# A nanobody against a prophage antirepressor-like protein

The target is a prophage antirepressor-like protein from the Rhizobium/Agrobacterium group, possibly a single domain of it.

Target sequence: MKLLATRTMTIDAHDEDVPVIRLRFVMKPDGSSYFLTSDVGKFLELNNTDTNDCLEILEHWGVPFVQETVTDRGKVIGPVGLITEPDYRKLAVRAADHRASL

Starting nanobody: QVQLQESGGGLVQAGGSLRLSCAASERISLIYAIGWFRQAPGREREFLAQINFVRRKTYYAESVKDRTTISRDNAKNTVYLEMNNLNADDTGIYFCAAVLLLSLSPEDLEYYWGQGTQVTVSS

Modelled complex:
């Protein structure tokens, strides 16, 4: 798989401490797309600090993901966790419910 | 998907204060962040403040942080911007914008914008 693009959104101040949302995605030849689990985990604040990924949470919550080797600008990276957009939405709802229970 | 409605604009005296409201049609639990921006005629849109519901933090542009507060009402889907010690340079259209948890896609990682509310500072 190729890393096809990195999207960045800033709710920007001219202050370096304001977070920048970075979401990398992978597109298969059939047009299906995936986010990296480490990026969506950082965005939702679900990442394990030891792994910098949320795979354990995904397994615990029963949210599907795959692990694949990807290419970024000719460099092989992997394996990385990949989650579809529909499964990301499930994760985001589950994470919202989890935050509400705290 | 989300509708954002700003209110509380109008005419304000120099040295006075403003309090703007941003009412969201979406539950705050499904909103990543709400930010406030402004645009004066002939100028680019300027970030003022953000409240981030996932990180549970507020952020401010350096130029206004000493006189600006962003807050929320937990019982309402509403975010407020307060700004004190206004001057003529604060005149402009004030916008709120949201980043939604459920609207992320490879092709659409953007703010959802309100219509804006005019603030005019007179001397």
């Amino acid at each position: 798989m190729k890393l096809l693009a990195t999207r960045t959104m800033t709710i920007d101040a001219h202050d370096e401490d304001v977070p920048v949302i970075r979401l990398r995605f992978v597109m298969k030849p059939d047009g299906s797309s995936y986010f990296l689990t480490s990026d969506v985990g950082k965005f939702l604040e679900l990442n394990n600090t030891d792994t910098n990924d949320c795979l354990e949470i995904l397994e615990h919550w029963g949210v599907p993901f795959v692990q694949e080797t990807v290419t970024d600008r000719g460099k092989v990276i992997g394996p990385v966790g990949l989650i579809t957009e529909p499964d990301y939405r499930k994760l985001a709802v589950r994470a919202a419910d989890h935050r509400a229970s705290l | 998907q989300v509708q954002l409605q700003e209110s509380g604009g109008g005419l304000v005296q120099a040295g006075g204060s403003l309090r703007l409201s941003c009412a969201a049609s979406e539950r705050i639990s499904l909103i990543y962040a709400i930010g406030w921006f402004r645009q004066a005629p002939g100028r680019e849109r300027e970030f003022l403040a953000q409240i981030n519901f996932v990180r549970r933090k507020t952020y401010y542009a350096e130029s206004v942080k000493d006189r600006t507060t962003i807050s929320r009402d937990n019982a309402k889907n509403t975010v407020y911007l307060e700004m004190n010690n206004l001057n003529a340079d604060d005149t402009g259209i004030y916008f709120c914008a949201a980043v939604l948890l459920l609207s992320l896609s490879p092709e659409d990682l953007e703010y959802y914008w309100g219509q804006g509310t005019q603030v005019t500072v007179s001397s």

The site combines a hydrophobic surface with a polar rim. The nanobody's CDR3 loop lies across target strand residues M9, I11, L23 and F25 and helix residues F43, Y88, R89 and V93. CDR1 reaches target I21, F43 and R99, while CDR2 and the framework face target E45 and the stretch from I11 to P19.

Numbering is sequential along each chain and follows no antibody scheme. All structures and outcomes here are computed predictions, and real binding may differ. Each design modifies the best one so far, called the template.

## CDR3 and the edges of the site

The first design is R56Y/L109I. Binder R56 grazes target R99, and L109 rests on target R7, T8, M9 and L23. Predicted binding is about the same. Isoleucine keeps only R7 and M9, suggesting some latitude here. A tie, like a loss, leaves the template unchanged.

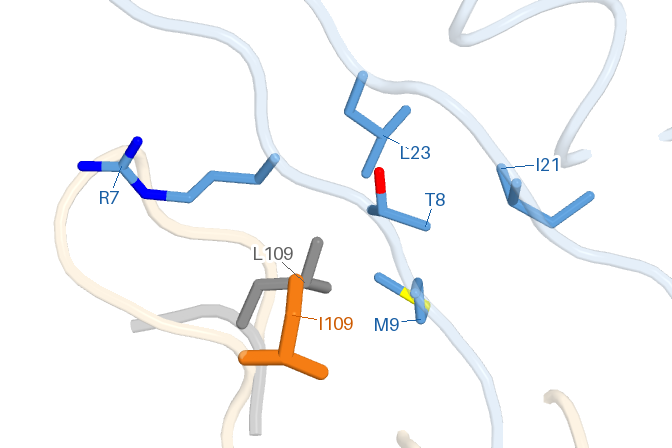
L109I, with the old side chain gray, the new one orange, and target R7, T8, M9, I21 and L23 blue. The close-ups each come from a single predicted structure, whose polar contacts are dashed; the discussion ignores those that don't recur across predictions.

In S29T/Y59F, the serine's backbone starts out hydrogen-bonded to target R99, and the tyrosine lies against target D17, V18 and P19. The score hardly moves. T29 loses the bond and F59 meets target D15 instead, so the original contacts seem replaceable.

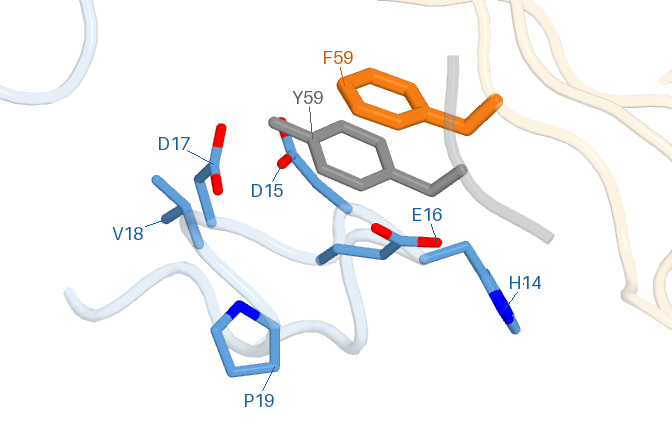
Y59F beside the target stretch from H14 to P19.

V99I/D108G alters a valine that touches target M9 and I11 and an aspartate with no stable partner. It is predicted to improve binding and becomes the template. I99 only brushes target I11, and G108 target R7 and M9, while binder S29 and L30 settle against target A96. The local contacts do not explain the gain, and neither change can take sole credit.

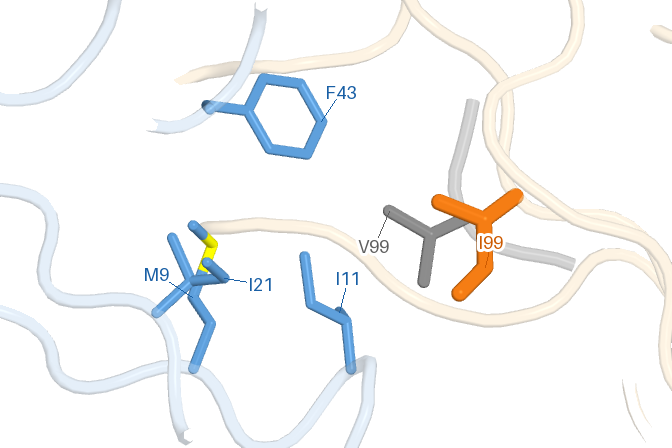
V99I near target M9, I11, I21 and F43.

## Around target F43 and Y88

Next comes Y32S/L102Q. In the template, Y32 hydrogen-bonds to target D12 and lies against D12 and F43, while L102 covers target R89 and V93. The result is a large predicted loss. Both replacements make only glancing contact. Shrinking an aromatic ring and making a leucine polar probably sacrifices hydrophobic burial, though their shares cannot be separated.

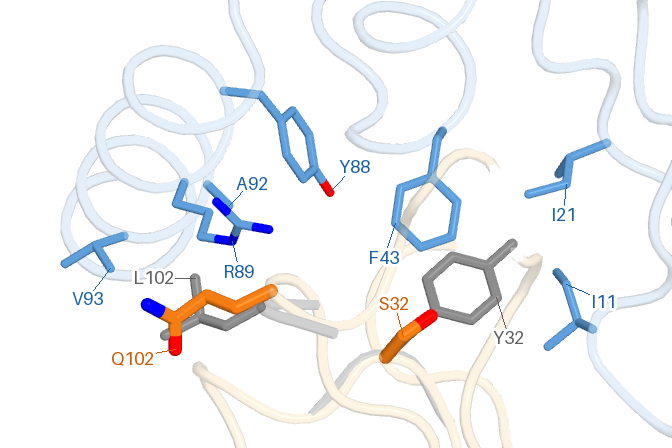
Y32S and L102Q among target residues including F43, Y88, R89 and V93.

Y32L/G108D replaces the same tyrosine and restores aspartate where glycine skims target R7 and M9. This pair is expected to hurt. L32 meets target I21 in place of D12 and F43, and D108 again finds no lasting partner. Losing the tyrosine's contacts is a plausible cause, but the aspartate may contribute.

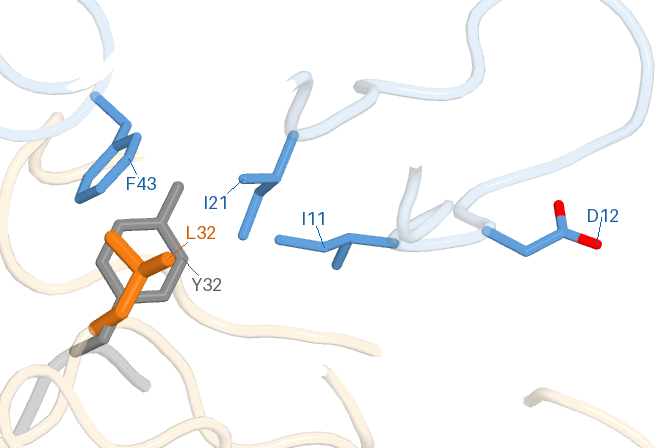
Y32L with target I11, D12, I21 and F43.

Y32R/S105D puts charges in place of that tyrosine and of a serine lightly touching target L23, F35 and E85. It is inferior by the score. R32 leans on target F43 and bonds to its backbone but lacks the D12 bond, and D105 merely grazes target M9. A flexible, charged chain may be a poor substitute for the ring, although S105D clouds the comparison.

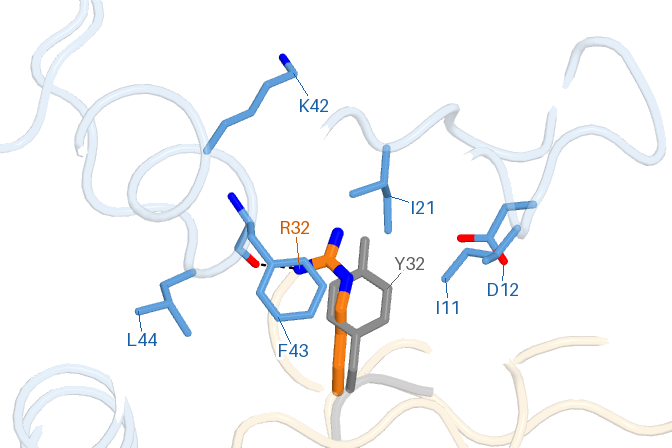
Y32R near target D12, I21, K42, F43 and L44.

L101I acts alone on a leucine that contacts target F43 and L44 and bonds through its backbone to target Y88. Neither gain nor loss is predicted. Isoleucine packs against target A92 instead and keeps the backbone bond, which may matter more than the exact shape of the side chain.

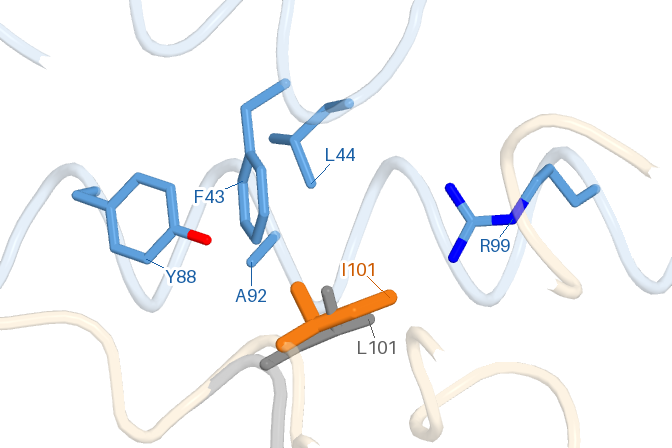
L101I among target F43, L44, Y88, A92 and R99.

F53Y/L104H changes a phenylalanine without regular target contact and a leucine nestled among target M9, L23, F35 and Y88. It is predicted to impair binding severely. H104 sits outside that pocket, just reaching target E85 and R89, and CDR1 loses links to target D97, A96 and R99. The polar ring may be hard to accommodate without disturbing the wider interface, but Y53, now brushing target R99, could share the blame.

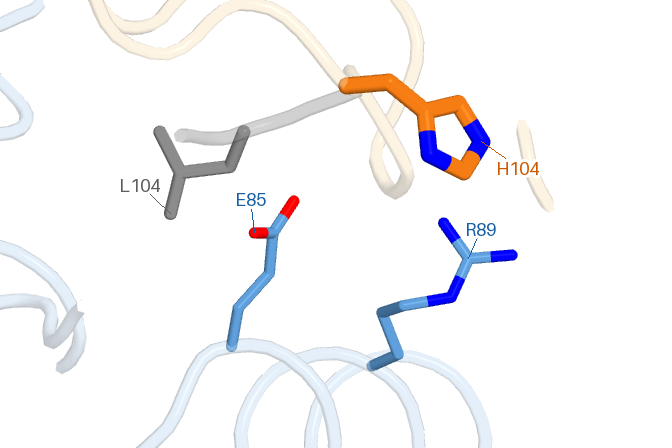
L104H near target E85 and R89, with the old binder laid onto the new pose.

## The target's strands and neighboring loop

In Q50E/Y111K, the glutamine lightly touches target I11, D12 and H14, and the tyrosine has no persistent contact. The design ties with the template. E50 hydrogen-bonds to target H14 and K111 to the backbone of target A13. Such bonds may only repay the cost of taking polar groups out of water.

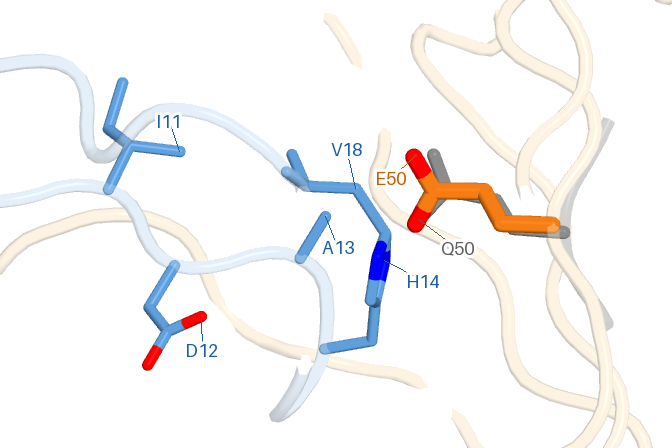
Q50E beside target I11, D12, A13, H14 and V18.

L109W enlarges a residue that now lies on target M9, I11 and F43. Little effect on binding is expected. Tryptophan retains M9 and I11 but not F43, so the position appears to accept extra bulk without profiting from it.

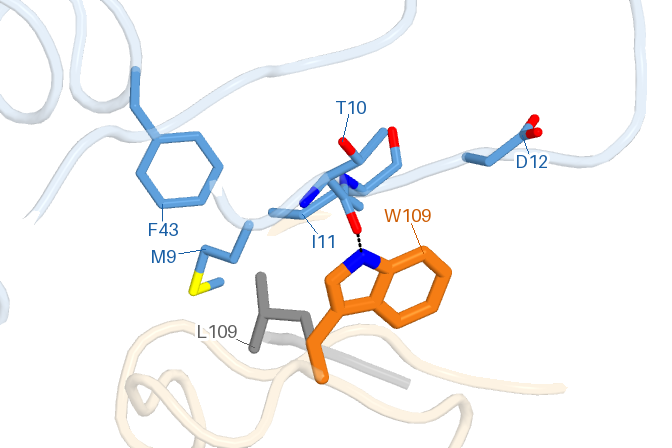
L109W along target M9 to D12, with F43 nearby.

L30P/P106I involves both CDR1 and CDR3. L30 rests on target V93 and A96, while P106 contacts target F25, F35 and E85 and makes a backbone bond to target R7. A predicted loss follows. I106 keeps both aromatic partners and bonds to E85, but P30 loses V93, and CDR1's links to target D97 and R99 disappear. Proline's restricted backbone may distort CDR1, though neither change is tested alone.

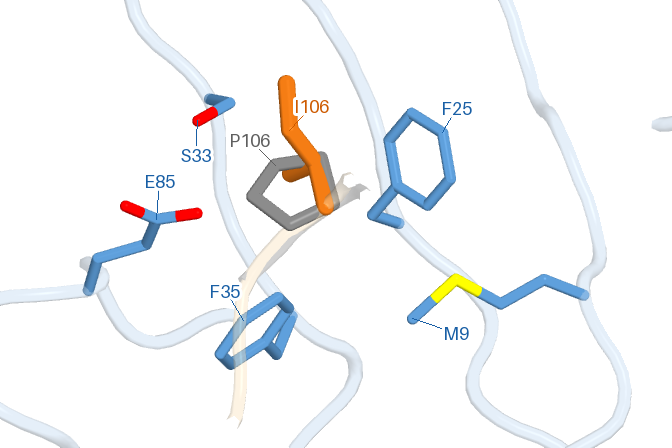
P106I among target M9, F25, S33, F35 and E85.

## Along the target's helices

L102P/L109F replaces the leucine on target R89 and V93 and the one on target M9, I11 and F43. The design is far inferior by the score. The nanobody shifts its pose, P102 moves to target M9, L23 and F43, F109 keeps only I11, and CDR1 loses contacts with target A96 and R99. Proline may be reshaping CDR3, with an unknown contribution from the phenylalanine.

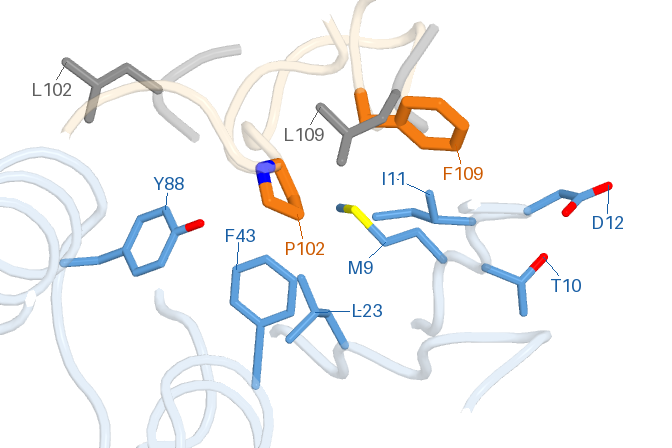
L102P and L109F near target M9, I11, L23, F43 and Y88, with the old binder laid onto the new pose.

R55I/L102V shortens the same L102 and removes an arginine that touches target P19 and forms a salt bridge with target E45. Predicted binding holds roughly steady. I55 keeps P19, and V102 keeps target R89. The salt bridge seems dispensable here, and a smaller aliphatic residue may suffice at binder position 102.

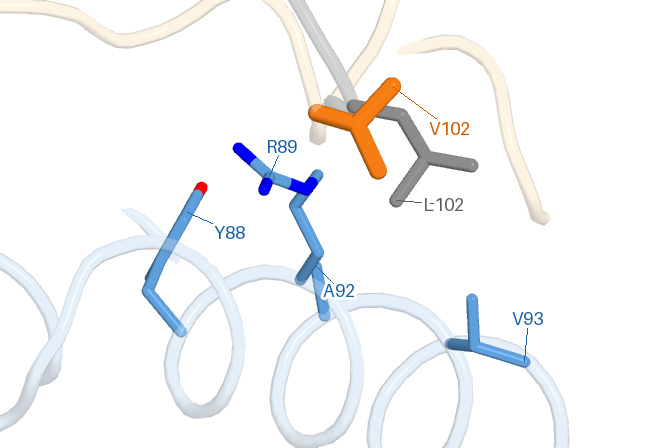
L102V against target Y88, R89, A92 and V93.

Y32L now appears by itself, replacing the tyrosine that engages target D12 and F43. It is expected to hurt. Leucine still touches F43 but offers no hydrogen bond to D12. This isolates a cost at binder position 32 and suggests that hydrophobicity alone cannot replace the ring and its hydroxyl.

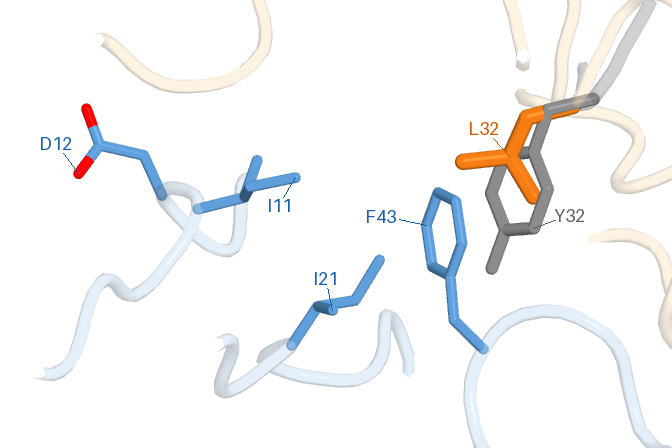
Y32L beside target I11, D12, I21 and F43.

S29W/G108Q enlarges two small residues. The serine sits on target A96 with its backbone bonded to target R99, and the glycine skims target R7 and M9. The score is essentially level. W29 keeps the serine's contacts and adds target A100, while Q108 finds no regular partner. Binder R27 and L30 lose their hold on the helix, perhaps canceling the added packing.

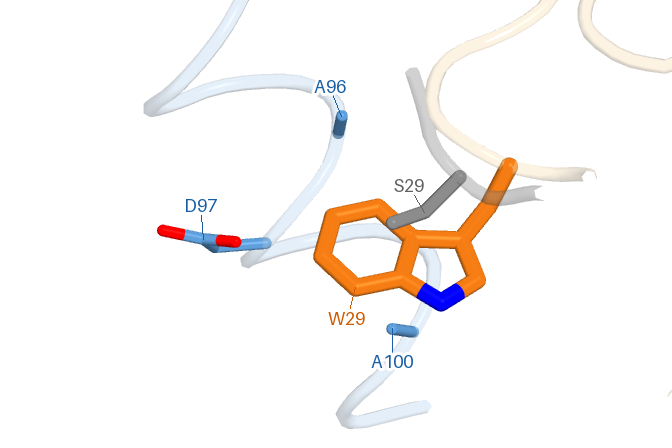
S29W next to target A96, D97 and A100.

## The acidic loop and the opposite rim

K57R/Y59P changes a CDR2 lysine with no stable contact and a tyrosine resting on target V18. The outcome is a predicted gain, and both changes enter the template. R57 forms salt bridges with target D15 and D17, and P59 meets target H14 and D15. Binder R55 also pairs with D15, and Q50 bonds to the backbone of target A13. Better charge matching is a likely reason, possibly helped by proline setting the local shape, but the credit belongs to the pair.

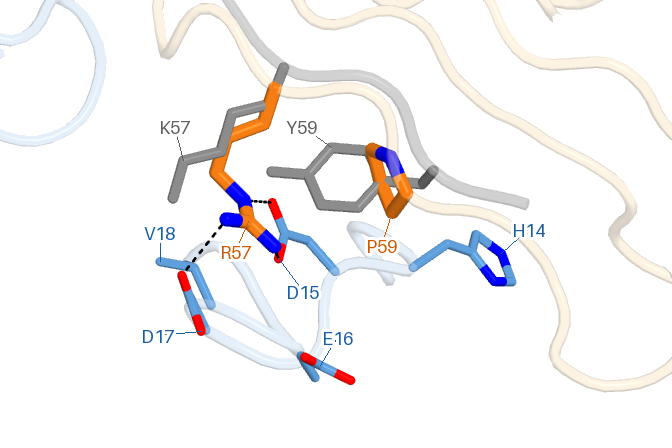
K57R and Y59P facing target H14, D15, E16, D17 and V18.

L30F/Q50V alters the leucine on target V93 and A96 and the glutamine bonded to target A13. Binding is predicted to be greatly impaired. F30 keeps the same partners, but V50 makes no lasting contact, and the salt bridges from binder R27 to target D97 and binder R55 to target D15 vanish. The missing hydrogen bond, the larger ring, or both may unsettle the fit.

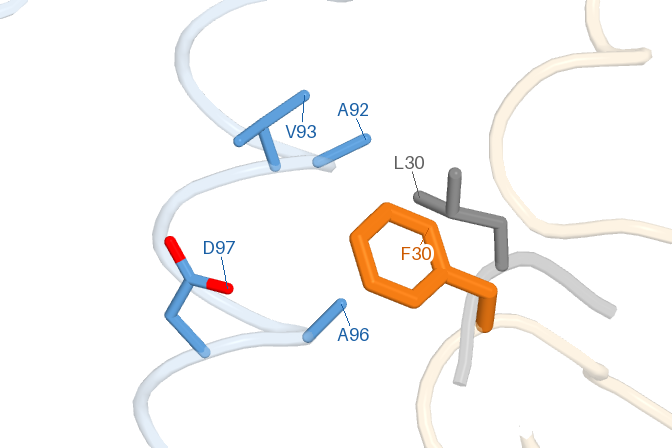
L30F against target A92, V93, A96 and D97.

## CDR3 near target F35 and E85

S29L/L104T replaces the serine at target A96 and R99 and the leucine in the pocket of target M9, L23, F35 and Y88. It scores about as well as the template. L29 reaches target A100, and T104 only grazes target E85 and R89. The contacts do not explain why so much lost packing is tolerated. They do caution against blaming the F53Y/L104H result simply on a vacated pocket.

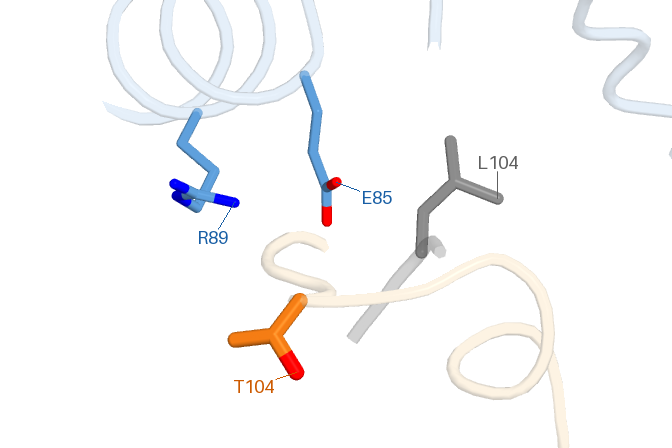
L104T near target E85 and R89, with the old binder laid onto the new pose.

P106A changes only the proline that now touches target F25, S33 and E85. It is superior by the score and is carried forward. Alanine keeps F25 and forms a backbone hydrogen bond to E85, plausibly through the amide hydrogen that proline lacks. I106 makes such a bond too, so in that design its bulk or the accompanying L30P may outweigh the benefit.

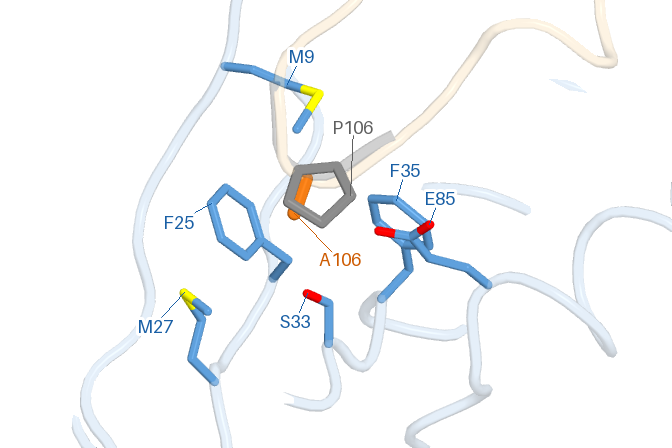
P106A among target F25, M27, S33, F35 and E85.

## What the target asks of a binder

The best design carries K57R/Y59P/V99I/P106A/D108G. It is far superior to the start by the score, and its interface is predicted with confidence.

Final nanobody: QVQLQESGGGLVQAGGSLRLSCAASERISLIYAIGWFRQAPGREREFLAQINFVRRRTPYAESVKDRTTISRDNAKNTVYLEMNNLNADDTGIYFCAAILLLSLSAEGLEYYWGQGTQVTVSS

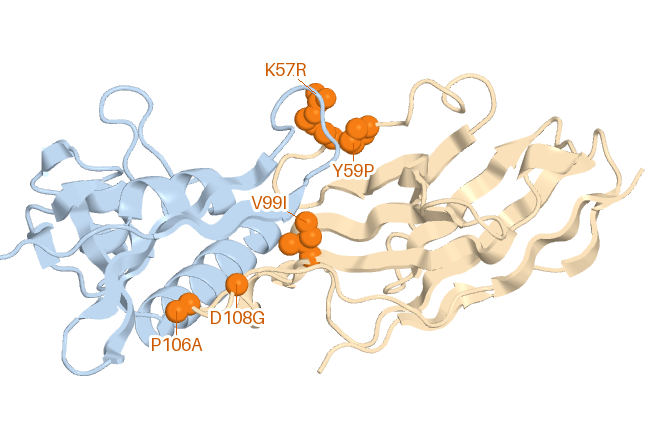
The whole final complex, with the target pale blue, the binder pale orange, and side chains that differ from the start as orange spheres.

The predictions favor a hydrophobic CDR3 over the target's strands and helices, with leucines at binder positions 101, 102, 104 and 109 supplying much of the packing. Similar aliphatic residues are tolerated at 101, 102 and 109, and even threonine at 104 in one pairing. Binder position 106 does better with alanine than proline, probably because its backbone can bond to target E85. I99 and G108 are favored as a pair.

Around that center, the predictions favor tyrosine at binder position 32 against target F43, and R57 together with P59 facing the acidic loop at target D15 and D17. They also support keeping L30 on target V93 and A96, and a polar residue at binder position 50 near target A13 and H14.

Replacing Y32 is disfavored in every form tried. Proline at binder position 30 or 102, glutamine at 102, histidine at 104 and the L30F/Q50V combination are also best avoided, although that evidence comes from paired changes. Extra bulk or an added hydrogen bond does not by itself ensure a predicted gain.